The starting design was a 64-residue minibinder with three helices, set against a histidine kinase domain-containing protein from Parabacteroides.

Target sequence: MNFDLVSHELRTPLTLIINPLEDLLSHSAFSTEVKNALQLMRKNTQRLLLLVNNLMDVQKYDAHKMVLQKEKFNLAEFIKELYDSFISIANHRHITFTQKNDIPDCFCVYYDRQEVEKVLFNLLSNAFKFTPEKGTIEMKLSVLSNESDLVRVRSW

Starting binder sequence: DDLIEELEKLAKEMGNNPPSKPLSAILLGLSIVQKNVDDEEERKTIEQIAKIVIKIYKILKKAQ

Co-folded model of the target and the binder:
Amino acid sequence: MNFDLVSHELRTPLTLIINPLEDLLSHSAFSTEVKNALQLMRKNTQRLLLLVNNLMDVQKYDAHKMVLQKEKFNLAEFIKELYDSFISIANHRHITFTQKNDIPDCFCVYYDRQEVEKVLFNLLSNAFKFTPEKGTIEMKLSVLSNESDLVRVRSW
Amino acid sequence: DDLIEELEKLAKEMGNNPPSKPLSAILLGLSIVQKNVDDEEERKTIEQIAKIVIKIYKILKKAQ
Repeated sequence: MNFDLVSHELRTPLTLIINPLEDLLSHSAFSTEVKNALQLMRKNTQRLLLLVNNLMDVQKYDAHKMVLQKEKFNLAEFIKELYDSFISIANHRHITFTQKNDIPDCFCVYYDRQEVEKVLFNLLSNAFKFTPEKGTIEMKLSVLSNESDLVRVRSW
Repeated sequence: DDLIEELEKLAKEMGNNPPSKPLSAILLGLSIVQKNVDDEEERKTIEQIAKIVIKIYKILKKAQ
């Protein structure tokens, strides 16, 4: 099943649910059963929106060159910062989160740091949301071409 | 009214053949909220959400 054709059509309605749902959750008079149901809806609406956003962002990155604000930065250092951002979540959910670095410590790239961060954050957020408790997520750094480095996220 | 009935019909269809786990969870939560909230303003907001959820379901079903 491939959602690529409908992903743009799903973004708008998923976004439109969020504010009314937050408005209902701000009412503290609800029973525990109703509050739990509203939170279930919110969590899963955000999950669907994240899936839709990840698919669209990857397509834009692969299919169309965006206007990039390129800068020089250390890729290994950048990936470590991103890894550290998610380690608390991994520990809380008992998920084994590992990083495999196949690049030199001083490997610098000339690329749009903010766009790379956005793409990787979306991929990792998906991995953590869909990996079961006690699962495994691996983030692997490797060089595939002179100007293109790919970070691969796998879960099982 | 009509939206609530359509929601119940869709939830019954999903019980046999769910299109996605996140959407199934949203529909489950919506059915619980719909049955347990009586305030008129809160019910209006729930109906707004229900209309949107039905649209999402139809988009996903059409993609099958």

The binder's second helix lay along the target's helical stretch from Glu33 to Leu48, while its third followed a largely hydrophobic strip from the target's Val6 to Phe30. All structures and binding effects described here were computed, and none was measured. Each candidate was built from the running best, initially the starting design, and compared with it.

## Candidate 1

With isoleucine in place of the binder's Gly29 and tyrosine in place of Val53, the design was predicted to bind far more weakly. Gly29, in the second helix, had grazed the target's Ala37, Leu40 and Met41, and Val53, in the third, had grazed its Ile17. No reliable bound structure emerged. Either larger side chain may have crowded the interface, and neither was kept.

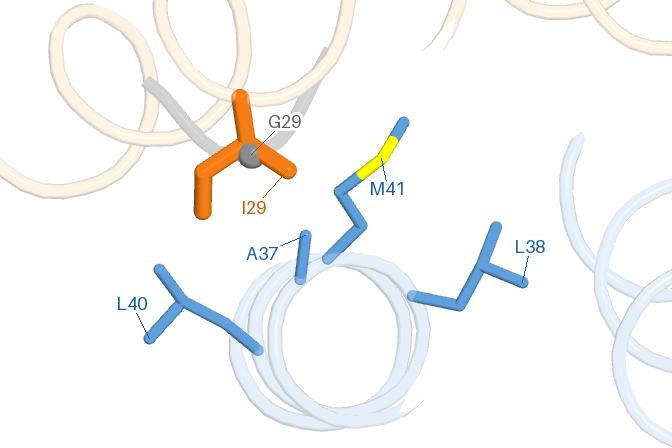
Isoleucine in place of Gly29, overlaid on the earlier pose near Ala37, Leu40 and Met41, with the old residue gray, the new orange and the target blue. Only one of the repeated predictions is pictured each time, with dashes for its possible hydrogen bonds; some don't hold up in repeat predictions, and the text doesn't count them.

## Candidate 2

Valine in place of the binder's Pro22, with glutamine in place of Ile26, also gave much weaker predicted binding. These second-helix residues had together covered the target's Met41, Asn44, Thr45, Arg47 and Leu48. The candidate had no dependable pose and was dropped. Burying a polar amide may have been costly, though valine could also have been responsible.

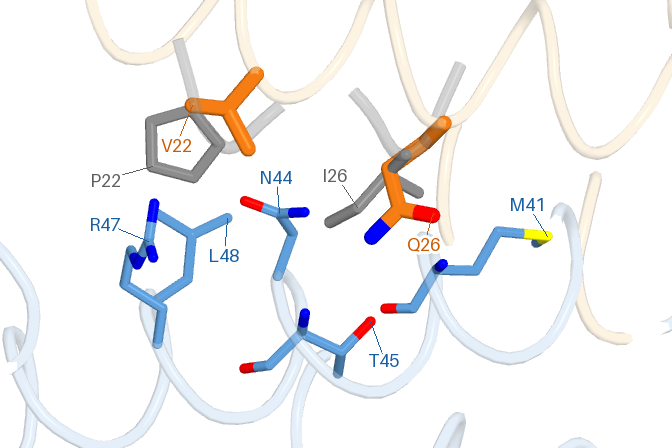
Valine at 22 and glutamine at 26, overlaid on the earlier pose near the target's Met41, Asn44 and Leu48.

## Candidate 3

Methionine in place of the binder's Gln48 and histidine in place of Gln64 left predicted binding about the same. Methionine rested more fully on the target's Pro20, and the terminal histidine brushed its Met1, but the binder's Ile52 lost the target's Leu16. The starting design remained the running best.

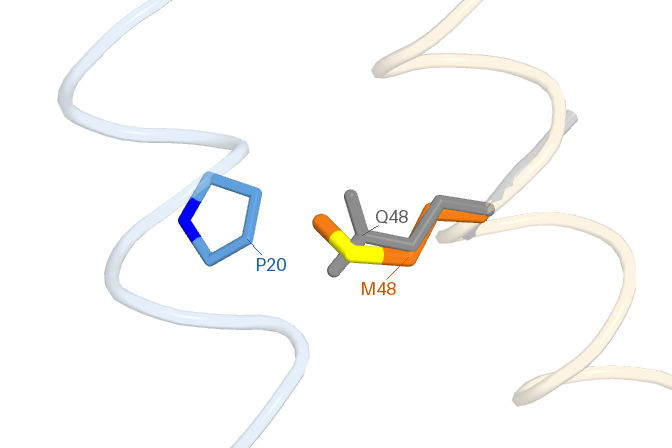
Methionine in place of Gln48 by the target's Pro20, with the old binder overlaid on the new pose.

## Candidate 4

Phenylalanine in place of the binder's Leu23 and valine in place of Leu30 made no clear difference to predicted binding. Position 23 still only skimmed the target's Leu48, so the ring found little to cover. Valine still reached the target's Met41, although the binder's Ile26 no longer did. Neither change was retained.

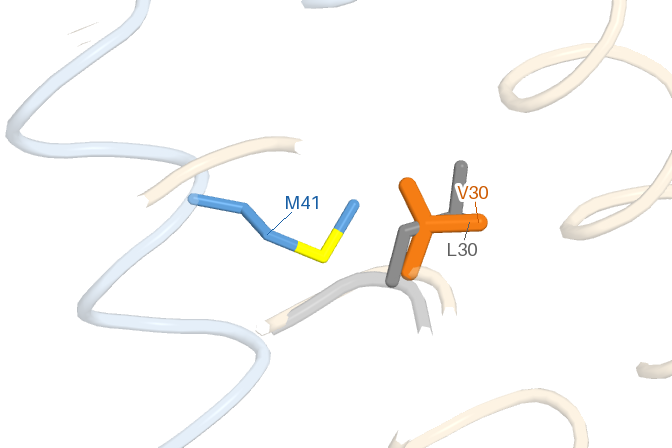
Valine in place of Leu30 by the target's Met41, with the old binder overlaid on the new pose.

## Candidate 5

With isoleucine in place of the binder's Ala25, the design was predicted to bind more tightly. This second-helix position kept the target's Leu40 and Asn44 and now reached Lys118. The binder's Leu28 and Ile32 also met the target's Phe121, and Leu28 its Asn122. The larger hydrophobic side chain probably filled space that alanine had left open. This became the running best.

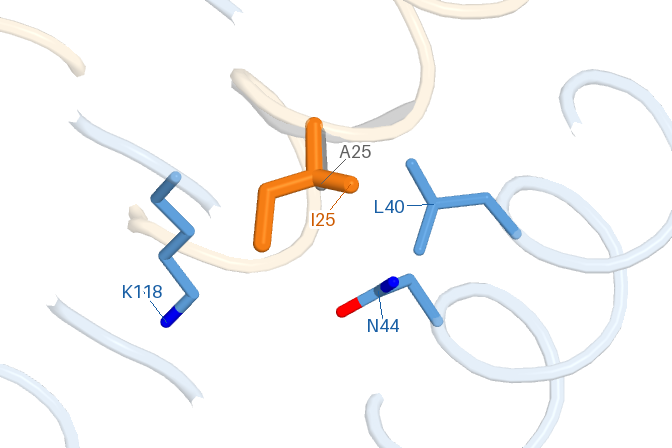
Isoleucine in place of Ala25 among the target's Leu40, Asn44 and Lys118, with the old binder overlaid on the new pose.

## Candidate 6

Arginine in place of the binder's Ser20 and glutamate in place of Lys62 weakened predicted binding. Serine had lightly touched the target's Leu48, Val58 and Asp62, whereas arginine found no lasting partner. The binder's position 62 had none before or after. The pose moved and the recent contacts with the target's Phe121 and Asn122 disappeared, perhaps because arginine was hard to accommodate. Both changes were discarded.

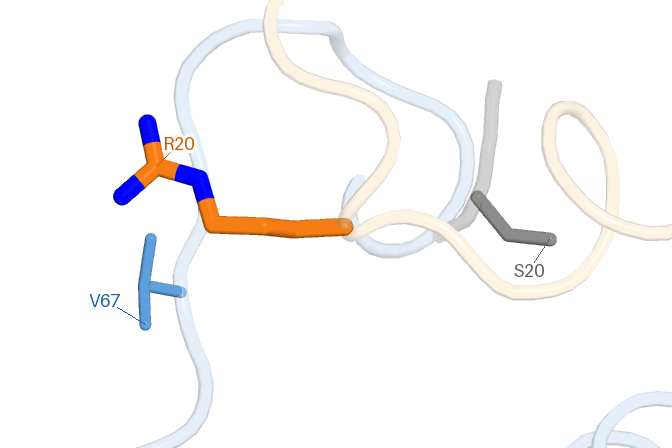
Arginine in place of Ser20 with the target's Val67, the old binder overlaid on the new pose.

## Candidate 7

Predicted binding was essentially unchanged with glutamine in place of the binder's Lys35 and leucine in place of Ile52. Leucine covered the same target residues as isoleucine, Pro13, Leu16 and Ile17, as suited a similar hydrophobic side chain. Position 35 lost a faint contact with the target's Lys129, and the binder's Val37 left the target's Val34. The running best stood.

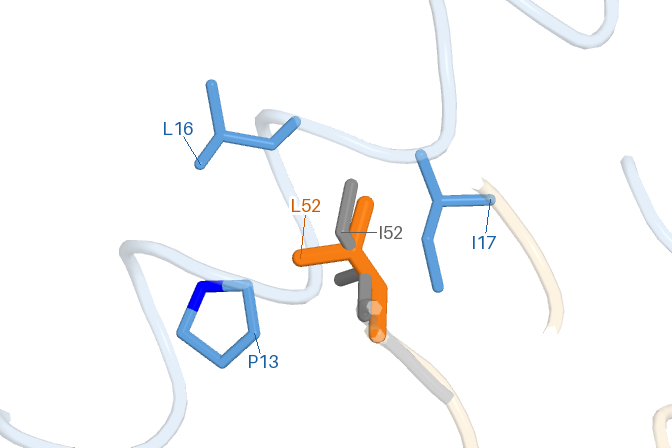
Leucine in place of Ile52 against the target's Pro13, Leu16 and Ile17.

## Candidate 8

This candidate had alanine in place of the binder's Ile4, methionine in place of Pro19 and tyrosine in place of Glu42, and it was predicted to bind more tightly. Position 4 stayed off the interface. Pro19, early in the second helix, had only brushed the target's Gln59 and Asp62, but methionine settled among its Leu10, Leu48, Leu51, Val52 and Leu55. In the third helix, tyrosine kept glutamate's contacts with the target's Leu24 and Phe30 and added packing and a hydrogen bond with His27.

Both new interface residues plausibly suited these oily surfaces, though their contributions could not be separated. The pose shifted, and the binder's Leu28 and Ile32 left the target's Phe121, so those contacts were apparently dispensable. All three changes were carried forward.

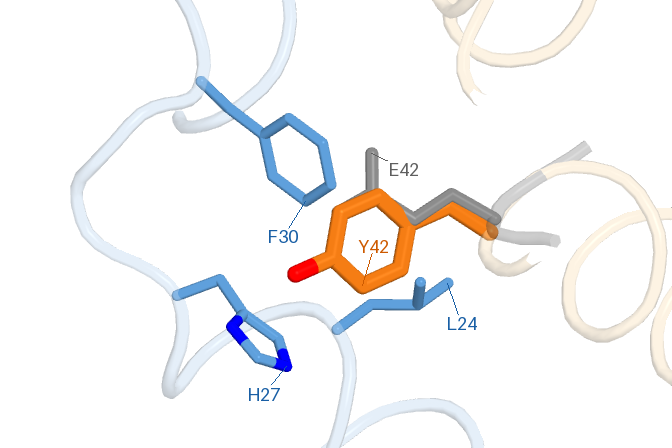
Tyrosine in place of Glu42 by the target's Leu24, His27 and Phe30, with the old binder overlaid on the new pose.

## Candidate 9

Isoleucine in place of the binder's Lys21, threonine in place of Leu30 and methionine in place of Ala63 gave about the same predicted binding. Position 21 traded a hydrogen bond to the target's Asn126 for packing against Phe86, Ile89, Phe121 and Ser125. Threonine kept the target's Met41, and methionine extended from its Val6 to Met1 and Phe3. Losses at the target's Leu21 and Leu40 may have offset the gains. Nothing was adopted.

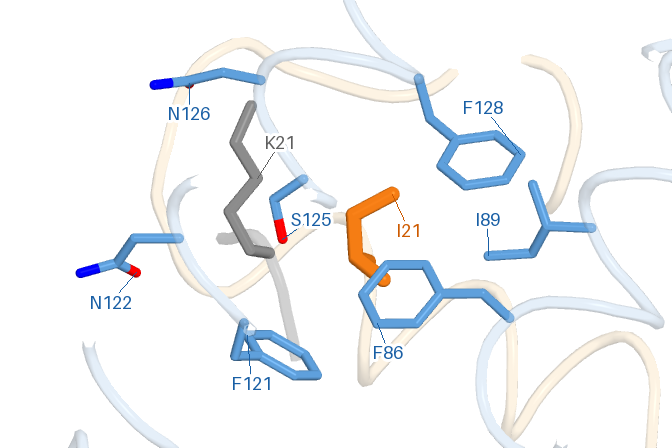
Isoleucine in place of Lys21 near the target's Phe86, Ile89, Phe121 and Asn126.

## Candidate 10

With glycine in place of the binder's Asn16, tyrosine in place of Met19 and glutamate in place of Leu23, the design was predicted to bind more weakly. Loop position 16 still grazed the target's Lys129. Tyrosine abandoned the leucine-rich patch for the target's Ile89, Ser125, Phe128 and Lys129, with hydrogen bonds to Arg93 and Ser125. Glutamate hardly reached the target's Leu48, which Leu23 had by then packed against. The new polar contacts probably could not repay the lost hydrophobic burial, and the candidate was set aside.

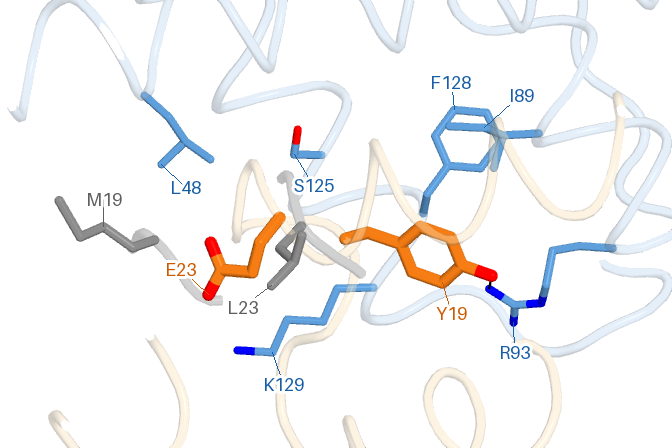
Tyrosine at 19 and glutamate at 23 with the target's Leu48, Arg93 and Ser125, the old binder overlaid on the new pose.

## Candidate 11

Alanine in place of the binder's Pro22 and serine in place of Gly29 led to tighter predicted binding. Proline had touched the target's Asn44, Arg47, Leu48 and Phe121, while alanine kept only Leu48. Serine sat more firmly than glycine on the target's Ala37 and Met41, and the binder's Gly15 gained a backbone hydrogen bond to the target's Lys129. Proline and glycine both tend to destabilize helices, so a steadier second helix may have helped. The pair joined the running best.

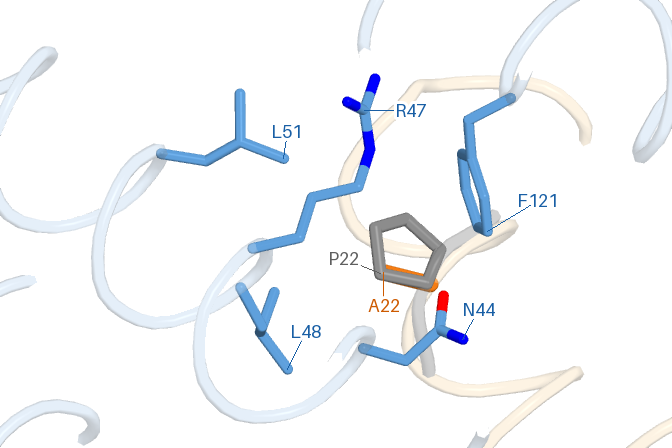
Alanine in place of Pro22 near the target's Asn44, Arg47, Leu48 and Phe121.

## Candidate 12

Histidine in place of the binder's Tyr42, with valine in place of both Ile56 and Ile59, left predicted binding about level. Histidine preserved the packing on the target's Leu24, His27 and Phe30 without the hydrogen bond. Val56 lost the target's Leu10 but kept Pro13 and Leu14, and Val59 still met its Glu9 and Leu10. The third helix seemed to tolerate modest trimming, but the changes were not kept.

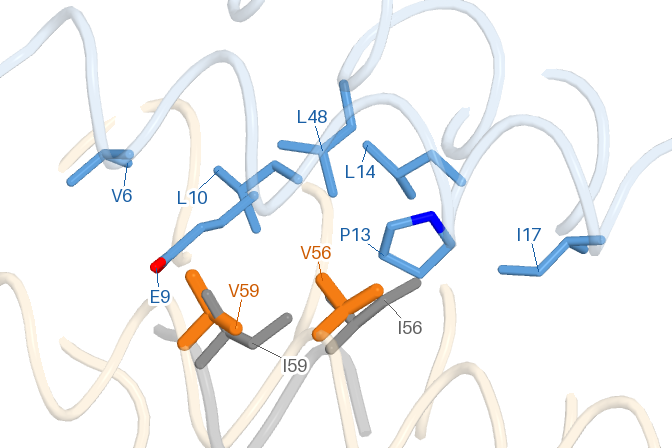
Valines in place of Ile56 and Ile59 along the target's Glu9, Leu10, Pro13 and Leu14.

## Candidate 13

Tryptophan in place of the binder's Ile56 was predicted to make it bind more weakly. The ring retained the target's Leu10, Pro13 and Leu14, reached Leu48 and hydrogen-bonded to the Leu10 backbone. Elsewhere, the binder's Glu8 and Gly15 lost hydrogen bonds to the target's His92 and Lys129, and its Ile32 left the target's Ser88. The bulky ring may have gained local contacts by disturbing the wider fit, so isoleucine stayed.

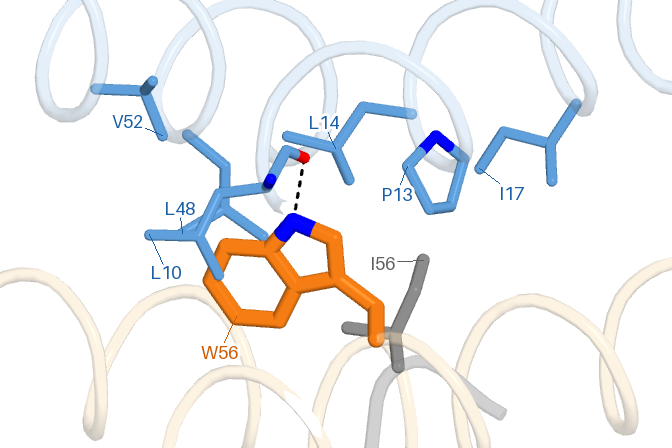
Tryptophan in place of Ile56 among the target's Leu10, Pro13, Leu14 and Leu48.

## Candidate 14

Phenylalanine in place of the binder's Tyr42, glutamine in place of Ile52 and methionine in place of Ala63 had no clear effect on predicted binding. Phenylalanine kept tyrosine's packing but could not hydrogen-bond to the target's His27, again suggesting that the ring mattered more than the hydroxyl. Glutamine still lay on the target's Pro13, Leu16 and Ile17, and methionine on its Val6. The running best was unchanged.

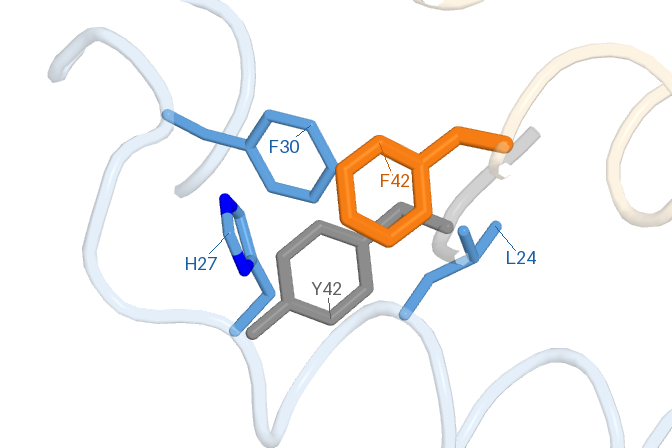
Phenylalanine in place of Tyr42 against the target's Leu24, His27 and Phe30.

## Candidate 15

With leucine in place of the binder's Ile25 and asparagine in place of Lys35, predicted binding was weaker. Isoleucine had by now spanned the target's Leu40, Asn44, Phe86, Ile89 and Phe121, but leucine held only Asn44. Asparagine lost lysine's contact with the target's His92, and the hydrogen bonds from the binder's Glu8 and Gly15 vanished. Isoleucine's branching may have fitted this site better, although either change could have caused the decline. Neither was retained.

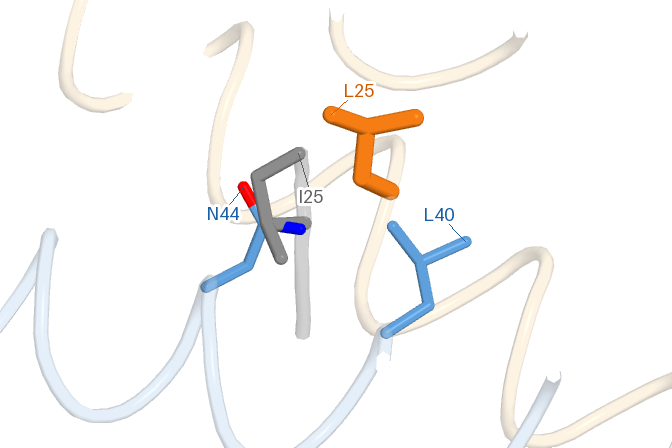
Leucine in place of Ile25 near the target's Leu40 and Asn44, with the old binder overlaid on the new pose.

## Candidate 16

Glutamate in place of the binder's Ala22, serine in place of Tyr42 and phenylalanine in place of Ile52 gave a design predicted to bind more weakly. Glutamate put a charge against the target's hydrophobic Leu48. Serine kept the target's Phe30 but lost Leu24 and His27, while phenylalanine touched the same residues as isoleucine had. The misplaced charge and missing ring were plausible causes, and the candidate was dropped.

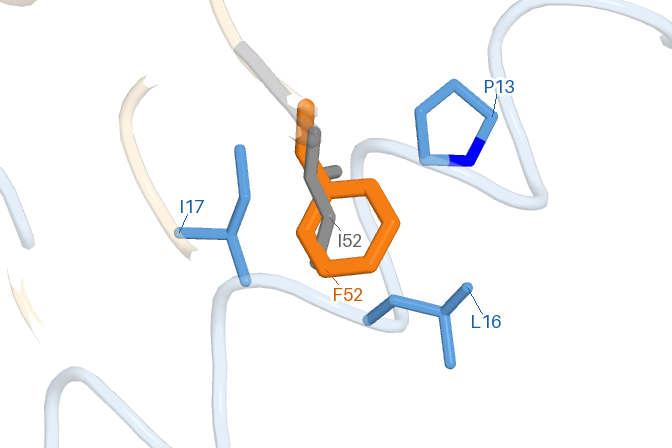
Phenylalanine in place of Ile52 against the target's Pro13, Leu16 and Ile17.

## The final design

Candidate 11 was the best overall and was predicted to bind far more tightly than the start, with a confidently modelled interface. Its new residues were Ala4, Met19, Ala22, Ile25, Ser29 and Tyr42.

Final binder sequence: DDLAEELEKLAKEMGNNPMSKALSIILLSLSIVQKNVDDEEYRKTIEQIAKIVIKIYKILKKAQ

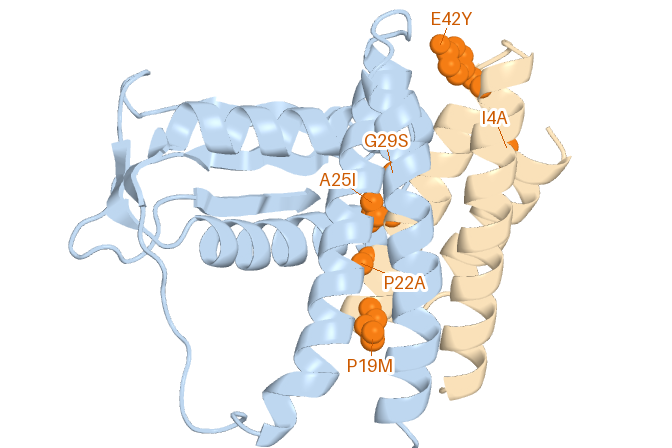
The final complex, with the target pale blue, the binder pale orange and the changed side chains as orange spheres.

On the binder's second helix, the predictions favored a flexible hydrophobic residue at 19 for the target's leucine-rich patch, and isoleucine at 25 to bridge its Leu40, Phe86, Ile89 and Phe121. Small residues suited binder positions 22 and 29, facing the target's Leu48 and Met41 respectively. On the third helix, they favored a ring at 42 against the target's Leu24, His27 and Phe30, and a medium aliphatic residue at 56 against Pro13 and Leu14. Binder positions 30, 52 and 63 were more forgiving.

The clearest thing to avoid was tryptophan at binder position 56. Bulk at 29 or 53, glutamine at 26 and charge at 20, 22 or 23 were also suspect, though each came with other changes. Across the interface, the predictions favored well-fitted hydrophobic packing over added contacts alone.